The binder covers a largely helical face of a DUF934 domain-containing protein from a Rhodospirillales bacterium, where arginines lie among aromatic and aliphatic side chains, bordered by loops. It is a 64-residue minibinder with three helices.

Target sequence: MPLLRNGHIALDQWVAVGDDEALPEDAPIIVSLARWQTERGKLVDEYRQIGIRLKGGDQASDIANDLPYFDLIAIEFASVADGRGYSTARLLRGRHDFTGELRAVGHIIRDVFPFLHRCGFDAVETRNERDAKAWRESVGAIKITYQPATDKRLPTTVLRHLSNAVAAE

Starting binder sequence: SDSEKKIKVFEEMIKNFLKEFQNSDNMSEEEKEAHKEVLIDLIEYYVELSGDPSAYDKFVSYFQ

The two are predicted to dock like this:
Amino acid sequence: MPLLRNGHIALDQWVAVGDDEALPEDAPIIVSLARWQTERGKLVDEYRQIGIRLKGGDQASDIANDLPYFDLIAIEFASVADGRGYSTARLLRGRHDFTGELRAVGHIIRDVFPFLHRCGFDAVETRNERDAKAWRESVGAIKITYQPATDKRLPTTVLRHLSNAVAAE
Amino acid sequence: SDSEKKIKVFEEMIKNFLKEFQNSDNMSEEEKEAHKEVLIDLIEYYVELSGDPSAYDKFVSYFQ
Repeated sequence: MPLLRNGHIALDQWVAVGDDEALPEDAPIIVSLARWQTERGKLVDEYRQIGIRLKGGDQASDIANDLPYFDLIAIEFASVADGRGYSTARLLRGRHDFTGELRAVGHIIRDVFPFLHRCGFDAVETRNERDAKAWRESVGAIKITYQPATDKRLPTTVLRHLSNAVAAE
Repeated sequence: SDSEKKIKVFEEMIKNFLKEFQNSDNMSEEEKEAHKEVLIDLIEYYVELSGDPSAYDKFVSYFQ
């Protein structure tokens, strides 16, 4: 999978390690949350560069106390319309001040690149090297400044509807 | 068209966020706030893409 980072096609030095795969000796590794939770001590002792892969059900709170260990967080999108990864990214960058590489993987299309940037992603795995230009162009596509959203920014009709939907739970 | 497809992608994302709010029993308050922030940003971006100032009414209709 081609990697786009900082608007360019990049050589990916990271090795994504499957849960049943042997850990490589000479590479930065990306492991699942589950593997991190069972092998944390060994991984910290043996590796200088550790990344973690989060999938749709994994949340920022699941790794908040461990963030200093990670140089990279990969967020897997289960489908193009799955929005959970955007919220996780926003929490990691905003509330938890994660400064490492934040990578989008899985079901990613170029149409969402501007929004990925807005949420704090700085790398994306893509199926197509032609997407590198779109990634570079997405940096300035959304002019809305980053800050926590407030109810006051939405029209009253939308806010009322959101309140009713939550209350019906 | 490519513009039409892009607009539909963001429409589906907004629908999914609204659905997730309806099913948010297991979300912490931090997660709910982050979801709300993303939803606001998605709607604002959708309005920019579509050029349709009435786009907010479209999303209200999914709860009627």

All structures here are predictions, and every effect on binding is a computed judgment of the modelled interface, not a measurement. Each variant is compared with the parent sequence, the best design up to that point. Mutations are always in the binder; Gln59 and all residues numbered above 64 belong to the target.

The first variant, phenylalanine 17 to tyrosine with glutamate 30 to leucine, scores below the parent sequence. Tyr17, in helix 1, stays against target Gly83 and adds hydrogen bonds to its backbone and to Ser87. Leu30, in helix 2, rests on Arg95 but gives up the glutamate's salt bridge to it and hydrogen bond to His96, which may outweigh the gain.

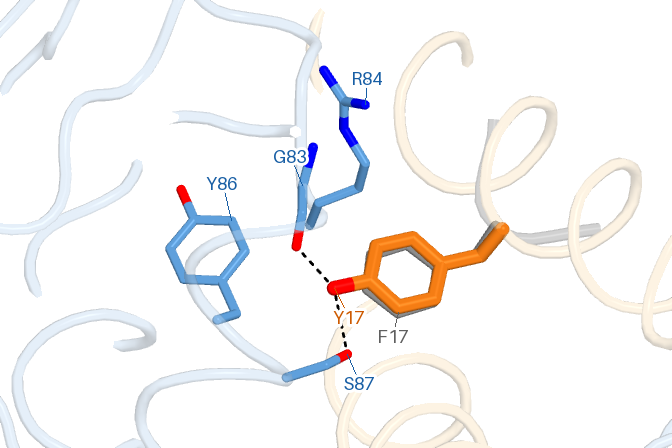
Phenylalanine 17 to tyrosine near target Gly83 and Ser87, with the old side chain gray, the new one orange and target residues blue. The close-ups each come from a single predicted structure, whose polar contacts are dashed; the text counts only contacts that most of the models share.

Changing glutamine 22 to glutamate and glutamate 30 to arginine is expected to hurt. Position 22 loses only a faint contact with target Ala165. Arg30 puts a positive charge beside Arg95, where there was a salt bridge, so repulsion is a plausible cause.

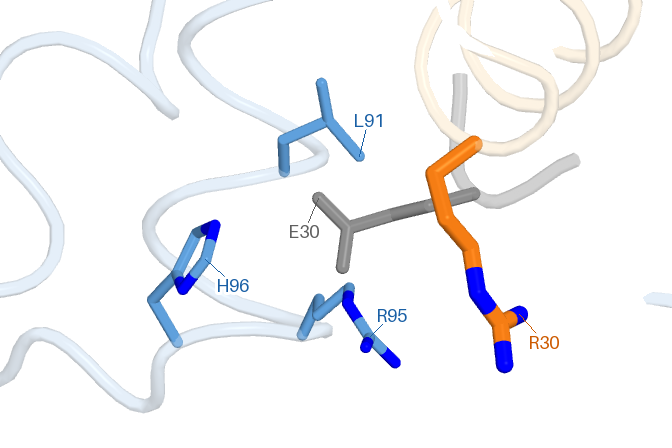
Glutamate 30 to arginine, with target Leu91, Arg95 and His96.

Glutamate 30 to isoleucine, paired with aspartate 41 to phenylalanine, also scores below the parent. Ile30 touches target Arg95 without pairing with its charge. Phe41, in helix 2, keeps the aspartate's contacts with Phe115 and Arg118 but cannot form its salt bridges to Arg90 and Arg118. Both mutations put a nonpolar group against a basic surface.

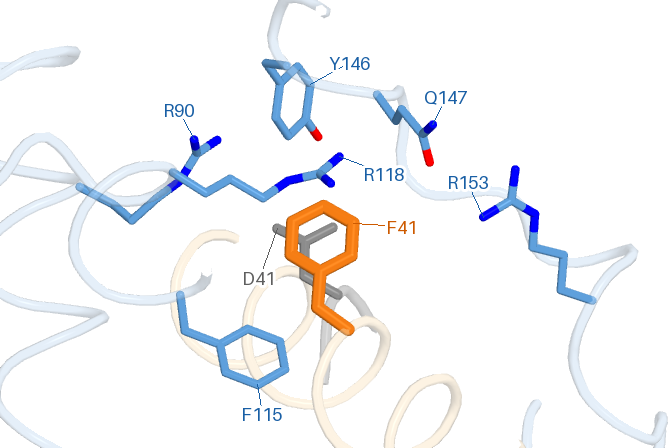
Aspartate 41 to phenylalanine among target Arg90, Phe115 and Arg118.

With aspartate 25 to glutamine and alanine 34 to proline, the variant falls far below the parent. Loop position 25 has no lasting target contact in either form, and Pro34 meets Leu91 as the alanine does. Proline lacks the backbone NH that a helix needs, so it may distort helix 2, farther along which Glu44 and Tyr45 lose contacts with target Arg153 and Ile142.

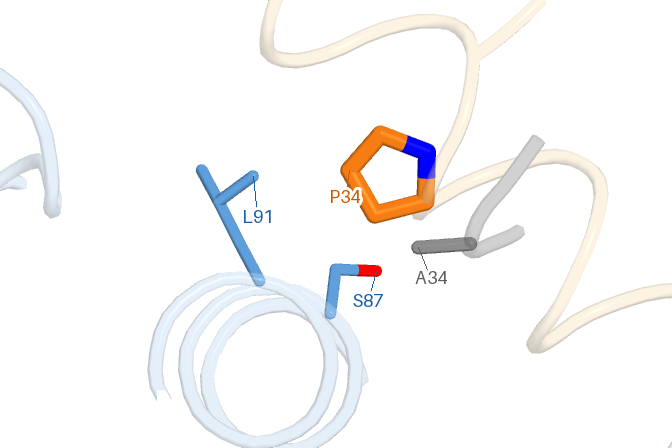
Alanine 34 to proline beside target Ser87 and Leu91.

Aspartate 41 to asparagine, leucine 42 to aspartate and valine 60 to isoleucine together score level with the parent. Asn41 loses both salt bridges, Asp42 remains against target Phe115, and Ile60 in helix 3 reaches Val158 as well as His161. Binder Phe10 and Met13 gain hydrophobic contacts around Val112. These may compensate, but the salt bridges at 41 evidently can be lost without a net predicted cost.

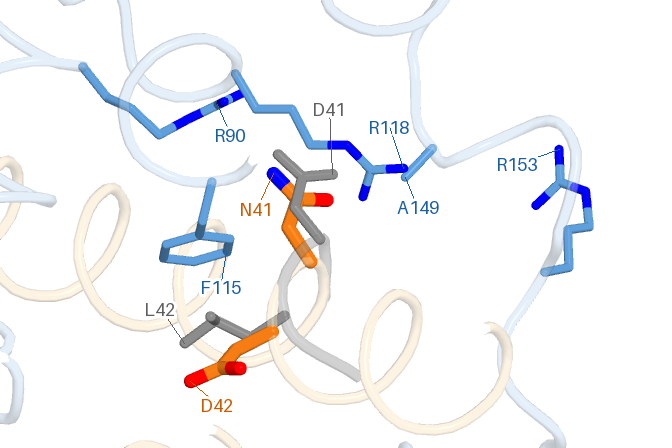
Aspartate 41 to asparagine and leucine 42 to aspartate, with target Arg90, Phe115 and Arg118.

Little change is expected from asparagine 16 to glutamate with phenylalanine 63 to tyrosine. Glu16 loses the hydrogen bond to the backbone of target Ala81, and Tyr63, near the binder's end, no longer settles against His161 and Ala165. Neither interaction appears essential.

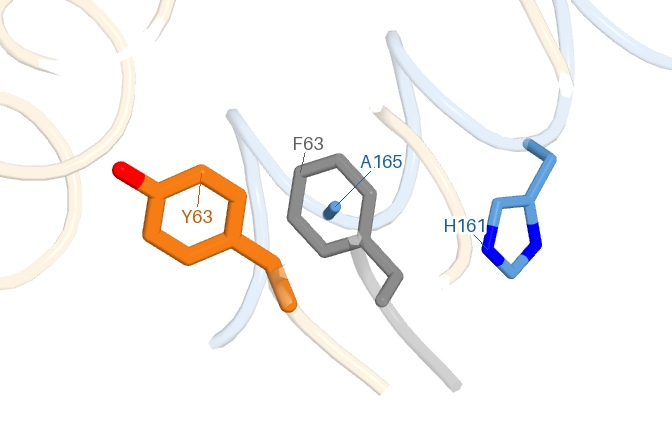
Phenylalanine 63 to tyrosine near target His161 and Ala165.

Combining alanine 34 to asparagine, tyrosine 45 to histidine and tyrosine 56 to isoleucine is expected to hurt. Asn34 adds a hydrogen bond to the backbone of target Ser87, and His45 trades contact with Ile142 for a hydrogen bond to Arg118. However, the smaller Ile56 in helix 3 keeps Val158 while losing Leu154 and Pro155, and binder Glu30 and Glu31 lose hydrogen bonds to His96 and Gln59. The cost could come from either region.

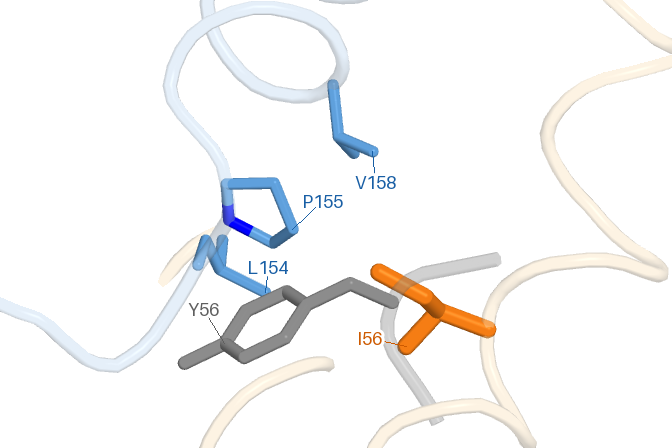
Tyrosine 56 to isoleucine, with target Leu154, Pro155 and Val158.

The variant carrying histidine 35 to leucine, aspartate 41 to tryptophan and valine 60 to asparagine scores below the parent. Leu35 cannot keep the hydrogen bond to target Ser87, and Asn60 leaves His161. Trp41 spreads over Arg90, Phe115, Arg118 and Cys119 in place of the salt bridges. The binder also sits differently on the target, perhaps to accommodate the large ring.

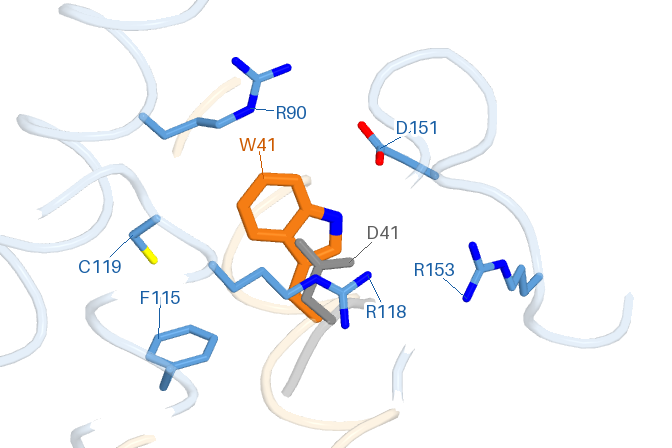
Aspartate 41 to tryptophan among target Arg90, Phe115, Arg118 and Cys119.

Alanine 34 to tyrosine, together with valine 60 to asparagine, is expected to hurt. Tyr34 extends beyond target Leu91 to Arg90 and Arg95, hydrogen bonding to the latter's backbone, while Asn60 again loses His161. As in the variant with Asn34, binder Glu30 and Glu31 lose their hydrogen bonds, suggesting that a larger residue at 34 disturbs its neighbors.

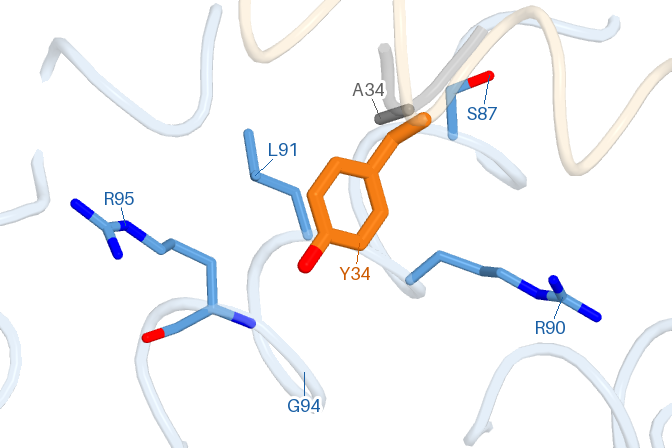
Alanine 34 to tyrosine beside target Arg90, Leu91 and Arg95.

Lysine 6 to glutamine, phenylalanine 21 to tryptophan and leucine 42 to lysine jointly score below the parent. In helix 1, Gln6 hydrogen bonds to the backbone of target Asp111, and Trp21 reaches past Val166 to Glu169. Lys42 adds Tyr86 to the leucine's contact with Phe115. A positive charge may suit this arginine-flanked patch poorly, given that aspartate is tolerated at 42, but no mutation is isolated.

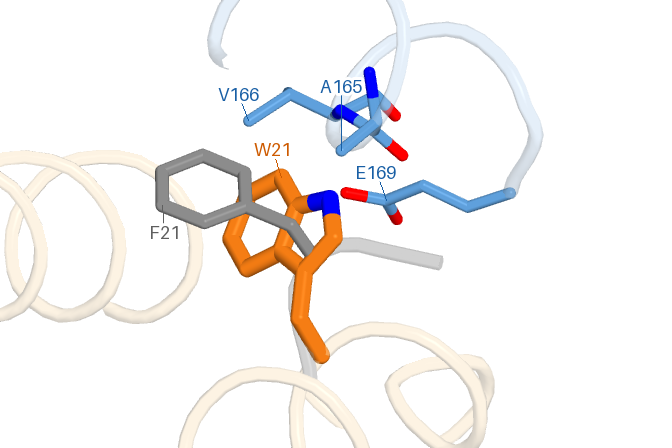
Phenylalanine 21 to tryptophan near target Val166 and Glu169.

Phenylalanine 21 to tyrosine with valine 60 to threonine makes no appreciable difference to the prediction. Tyr21 retains target Val166, and Thr60, shaped much like valine, keeps His161 and adds Val158. These conservative changes preserve the local contacts.

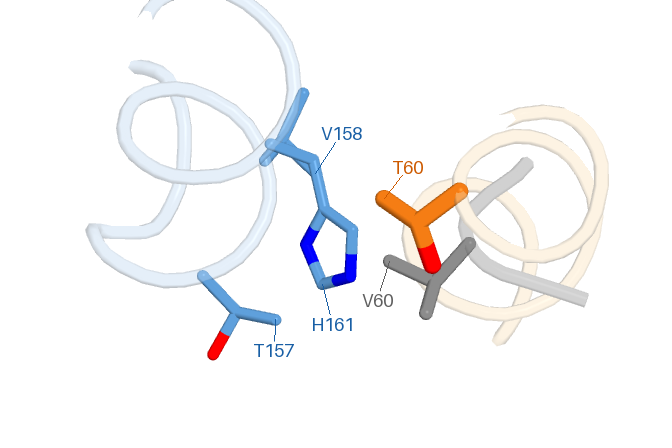
Valine 60 to threonine, with target Val158 and His161.

On its own, tyrosine 45 to glutamate scores above the parent. The tyrosine in helix 2 lies against target Pro114 and Ile142; the glutamate instead lies along Phe115 and forms salt bridges with Arg118 and Lys143. Charge pairing probably explains the gain, aided by new contacts from binder Met13 to Val112 and Phe115 and from Phe17 to Tyr86. This variant becomes the parent sequence.

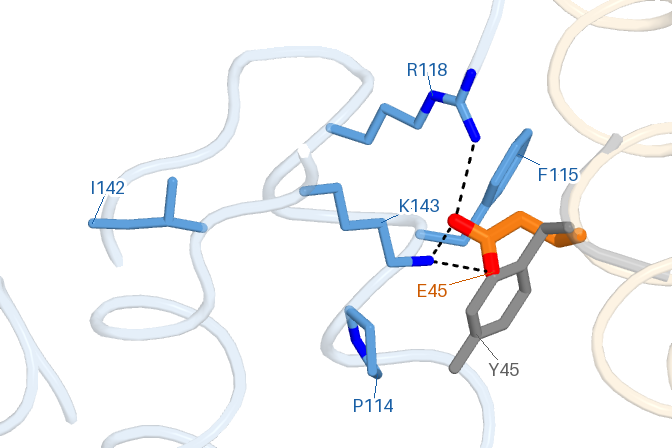
Tyrosine 45 to glutamate, with target Pro114, Phe115, Arg118, Ile142 and Lys143.

Lysine 32 to valine, isoleucine 40 to histidine and phenylalanine 63 to serine score about the same as the new parent. Val32 loses a marginal contact with target Val166, His40 moves from Thr150 to Lys152 and Leu154, and Ser63 keeps Ala165 but not His161 or Leu162. The target's C-terminal stretch seems to ask little of these positions.

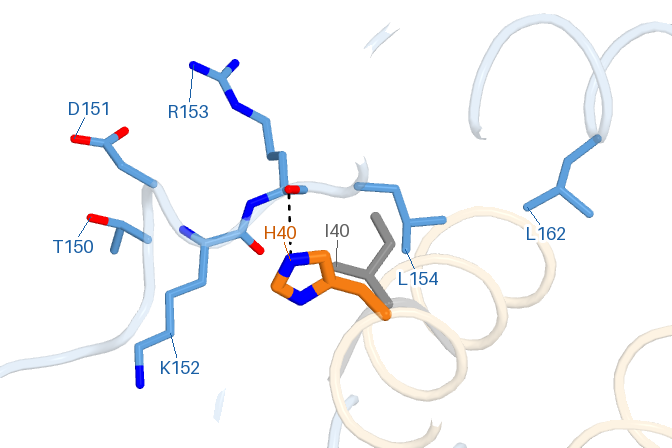
Isoleucine 40 to histidine near target Thr150, Lys152 and Leu154.

Mutating glutamate 20 to aspartate and glutamate 44 to arginine is expected to hurt. The shorter Asp20 in helix 1 no longer hydrogen bonds to the backbone of target Gly83. Arg44 in helix 2 forfeits salt bridges with Arg118 and Arg153 and merely grazes Leu154, as might be expected of a charge reversal. Binder Met13 and Phe17 also lose their recently gained contacts.

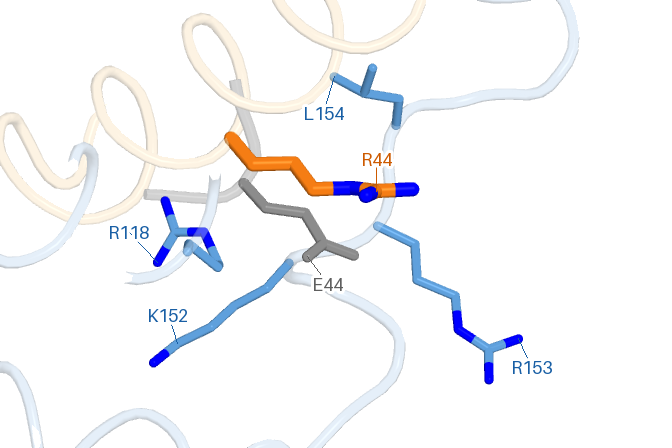
Glutamate 44 to arginine, with target Arg118, Arg153 and Leu154.

Three mutations in helix 2, glutamate 33 to aspartate, lysine 36 to glutamine and isoleucine 43 to lysine, are together expected to help. Asp33 forms a salt bridge with target Arg95, whereas the glutamate has no regular partner. Gln36 loses a faint contact with Ser163, Lys43 leaves Leu154, and binder Tyr56 lets go of Arg153, Leu154 and Pro155. The salt bridge is a possible source of the gain, though it is not tested alone. All three enter the parent sequence.

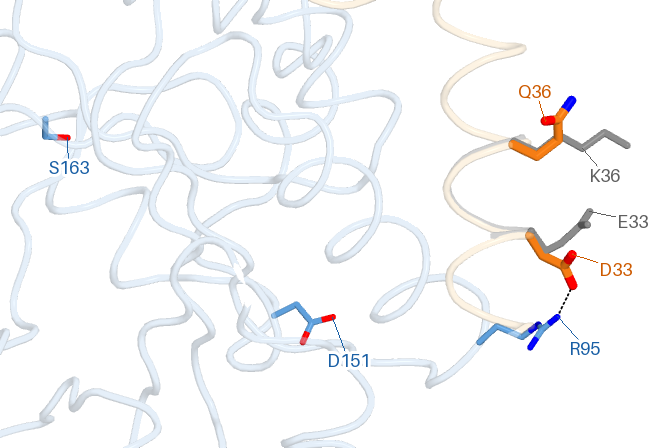
Lysine 36 to glutamine and glutamate 33 to aspartate, with target Arg95, Asp151 and Ser163.

Glutamate 31 to threonine, glutamate 37 to asparagine and glutamate 45 to aspartate yield a variant that scores below this parent. Thr31 loses the hydrogen bond to target Gln59, and Asn37 the salt bridge to Arg90. Asp45 still pairs with Arg118 but no longer touches Phe115, while binder Asp41 and Glu44 lose their bridges to Arg118. Both reach and charge seem to matter along helix 2.

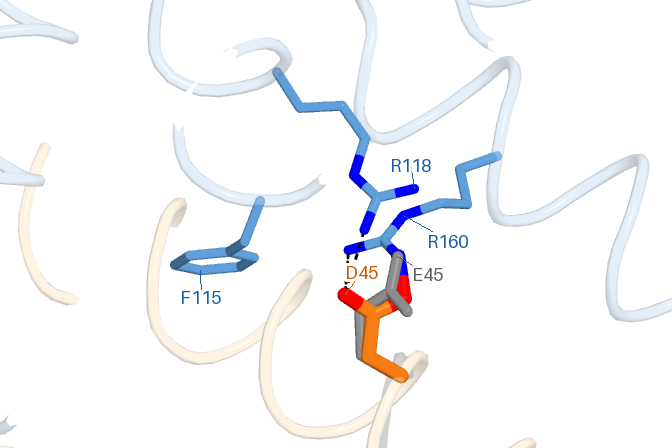
Glutamate 45 to aspartate near target Phe115 and Arg118, with the old binder laid onto the new pose.

Valine 38 to tyrosine plus aspartate 41 to isoleucine is expected to hurt. Val38 nestles among target Tyr86, Ser87, Arg90, Phe115 and Cys119; the tyrosine keeps Tyr86 and Phe115 and reaches toward Gly83. Ile41 replaces salt bridges with nonpolar contact. The binder moves and its Phe17 loses Gly83 and Tyr86, consistent with crowding at the center of the interface.

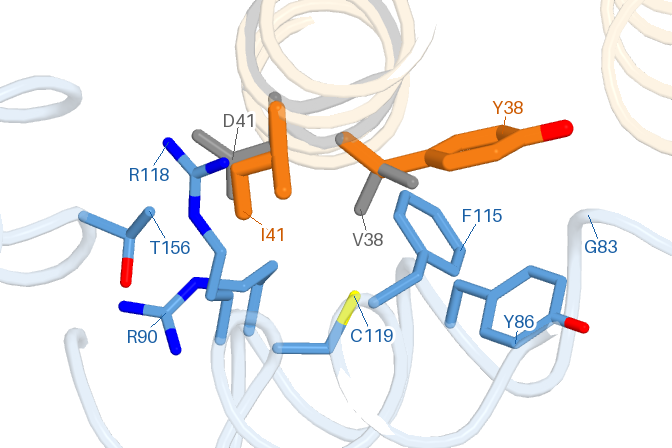
Valine 38 to tyrosine and aspartate 41 to isoleucine near target Tyr86, Arg90, Phe115 and Arg118, with the old binder laid onto the new pose.

The single mutation methionine 13 to phenylalanine scores far below the parent. From helix 1, methionine fits among target Ala81, Tyr86, Val112 and Phe115. Phenylalanine gains Val80 and loses Phe115, a modest exchange that hardly explains so large a drop. The rigid ring may fit poorly where a flexible chain can adapt.

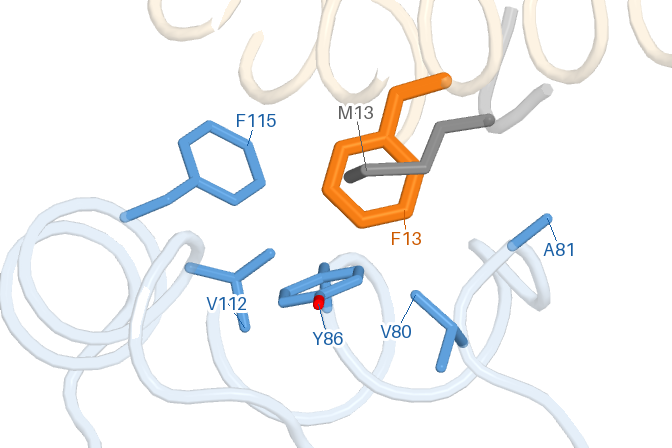
Methionine 13 to phenylalanine among target Val80, Ala81, Tyr86, Val112 and Phe115.

Lysine 5 to arginine with methionine 27 to tryptophan scores above the parent. Lys5 only brushes target Asp111, whereas Arg5 forms a salt bridge with it despite the nearby positive charge of Arg110. In the loop after helix 1, Trp27 lies against Arg84, where methionine has no stable contact; an aromatic ring suits arginine's flat, charged end. Either mutation may supply the gain, and both are kept.

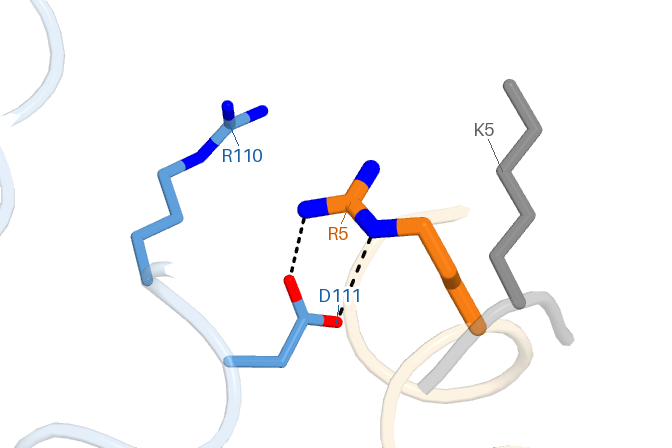
Lysine 5 to arginine beside target Arg110 and Asp111.

This last variant is the best overall, scoring far above the starting binder with a confidently predicted interface. It carries Arg5, Trp27, Asp33, Gln36, Lys43 and Glu45, although the Asp33 salt bridge does not persist in its model.

Final binder sequence: SDSERKIKVFEEMIKNFLKEFQNSDNWSEEEKDAHQEVLIDLKEEYVELSGDPSAYDKFVSYFQ

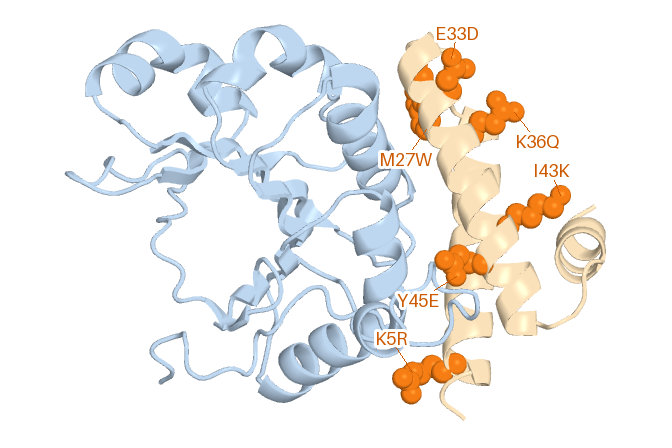
The final complex, with the target pale blue, the binder pale orange and side chains that differ from the start as orange spheres.

Against this target, the predictions favor a snug hydrophobic center with acidic residues alongside it. Binder Phe10, Met13, Phe17, Val38 and Leu42 cover the patch around target Tyr86 and Phe115, with flexible methionine preferred at 13 and small side chains apparently suiting 34 and 38. On helix 2, Glu37, Asp41, Glu44 and Glu45 pair with target Arg90 and Arg118, and glutamate at 45 is the one benefit shown in isolation. Glu30, Glu31 and His35 supply polar contacts with target His96, Arg84 and Ser87, while Glu20 reaches the Gly83 backbone. At the edges, Arg5 and Trp27 are favored as a pair, and positions 40 and 63 appear permissive.

The predictions argue most strongly against phenylalanine at 13 and, probably, proline at 34. With less certainty, because these mutations come in combinations, they disfavor larger residues at 34 and 38, bulky hydrophobes at 41, replacing Glu30, asparagine at 60, and positive charges at 42 or 44.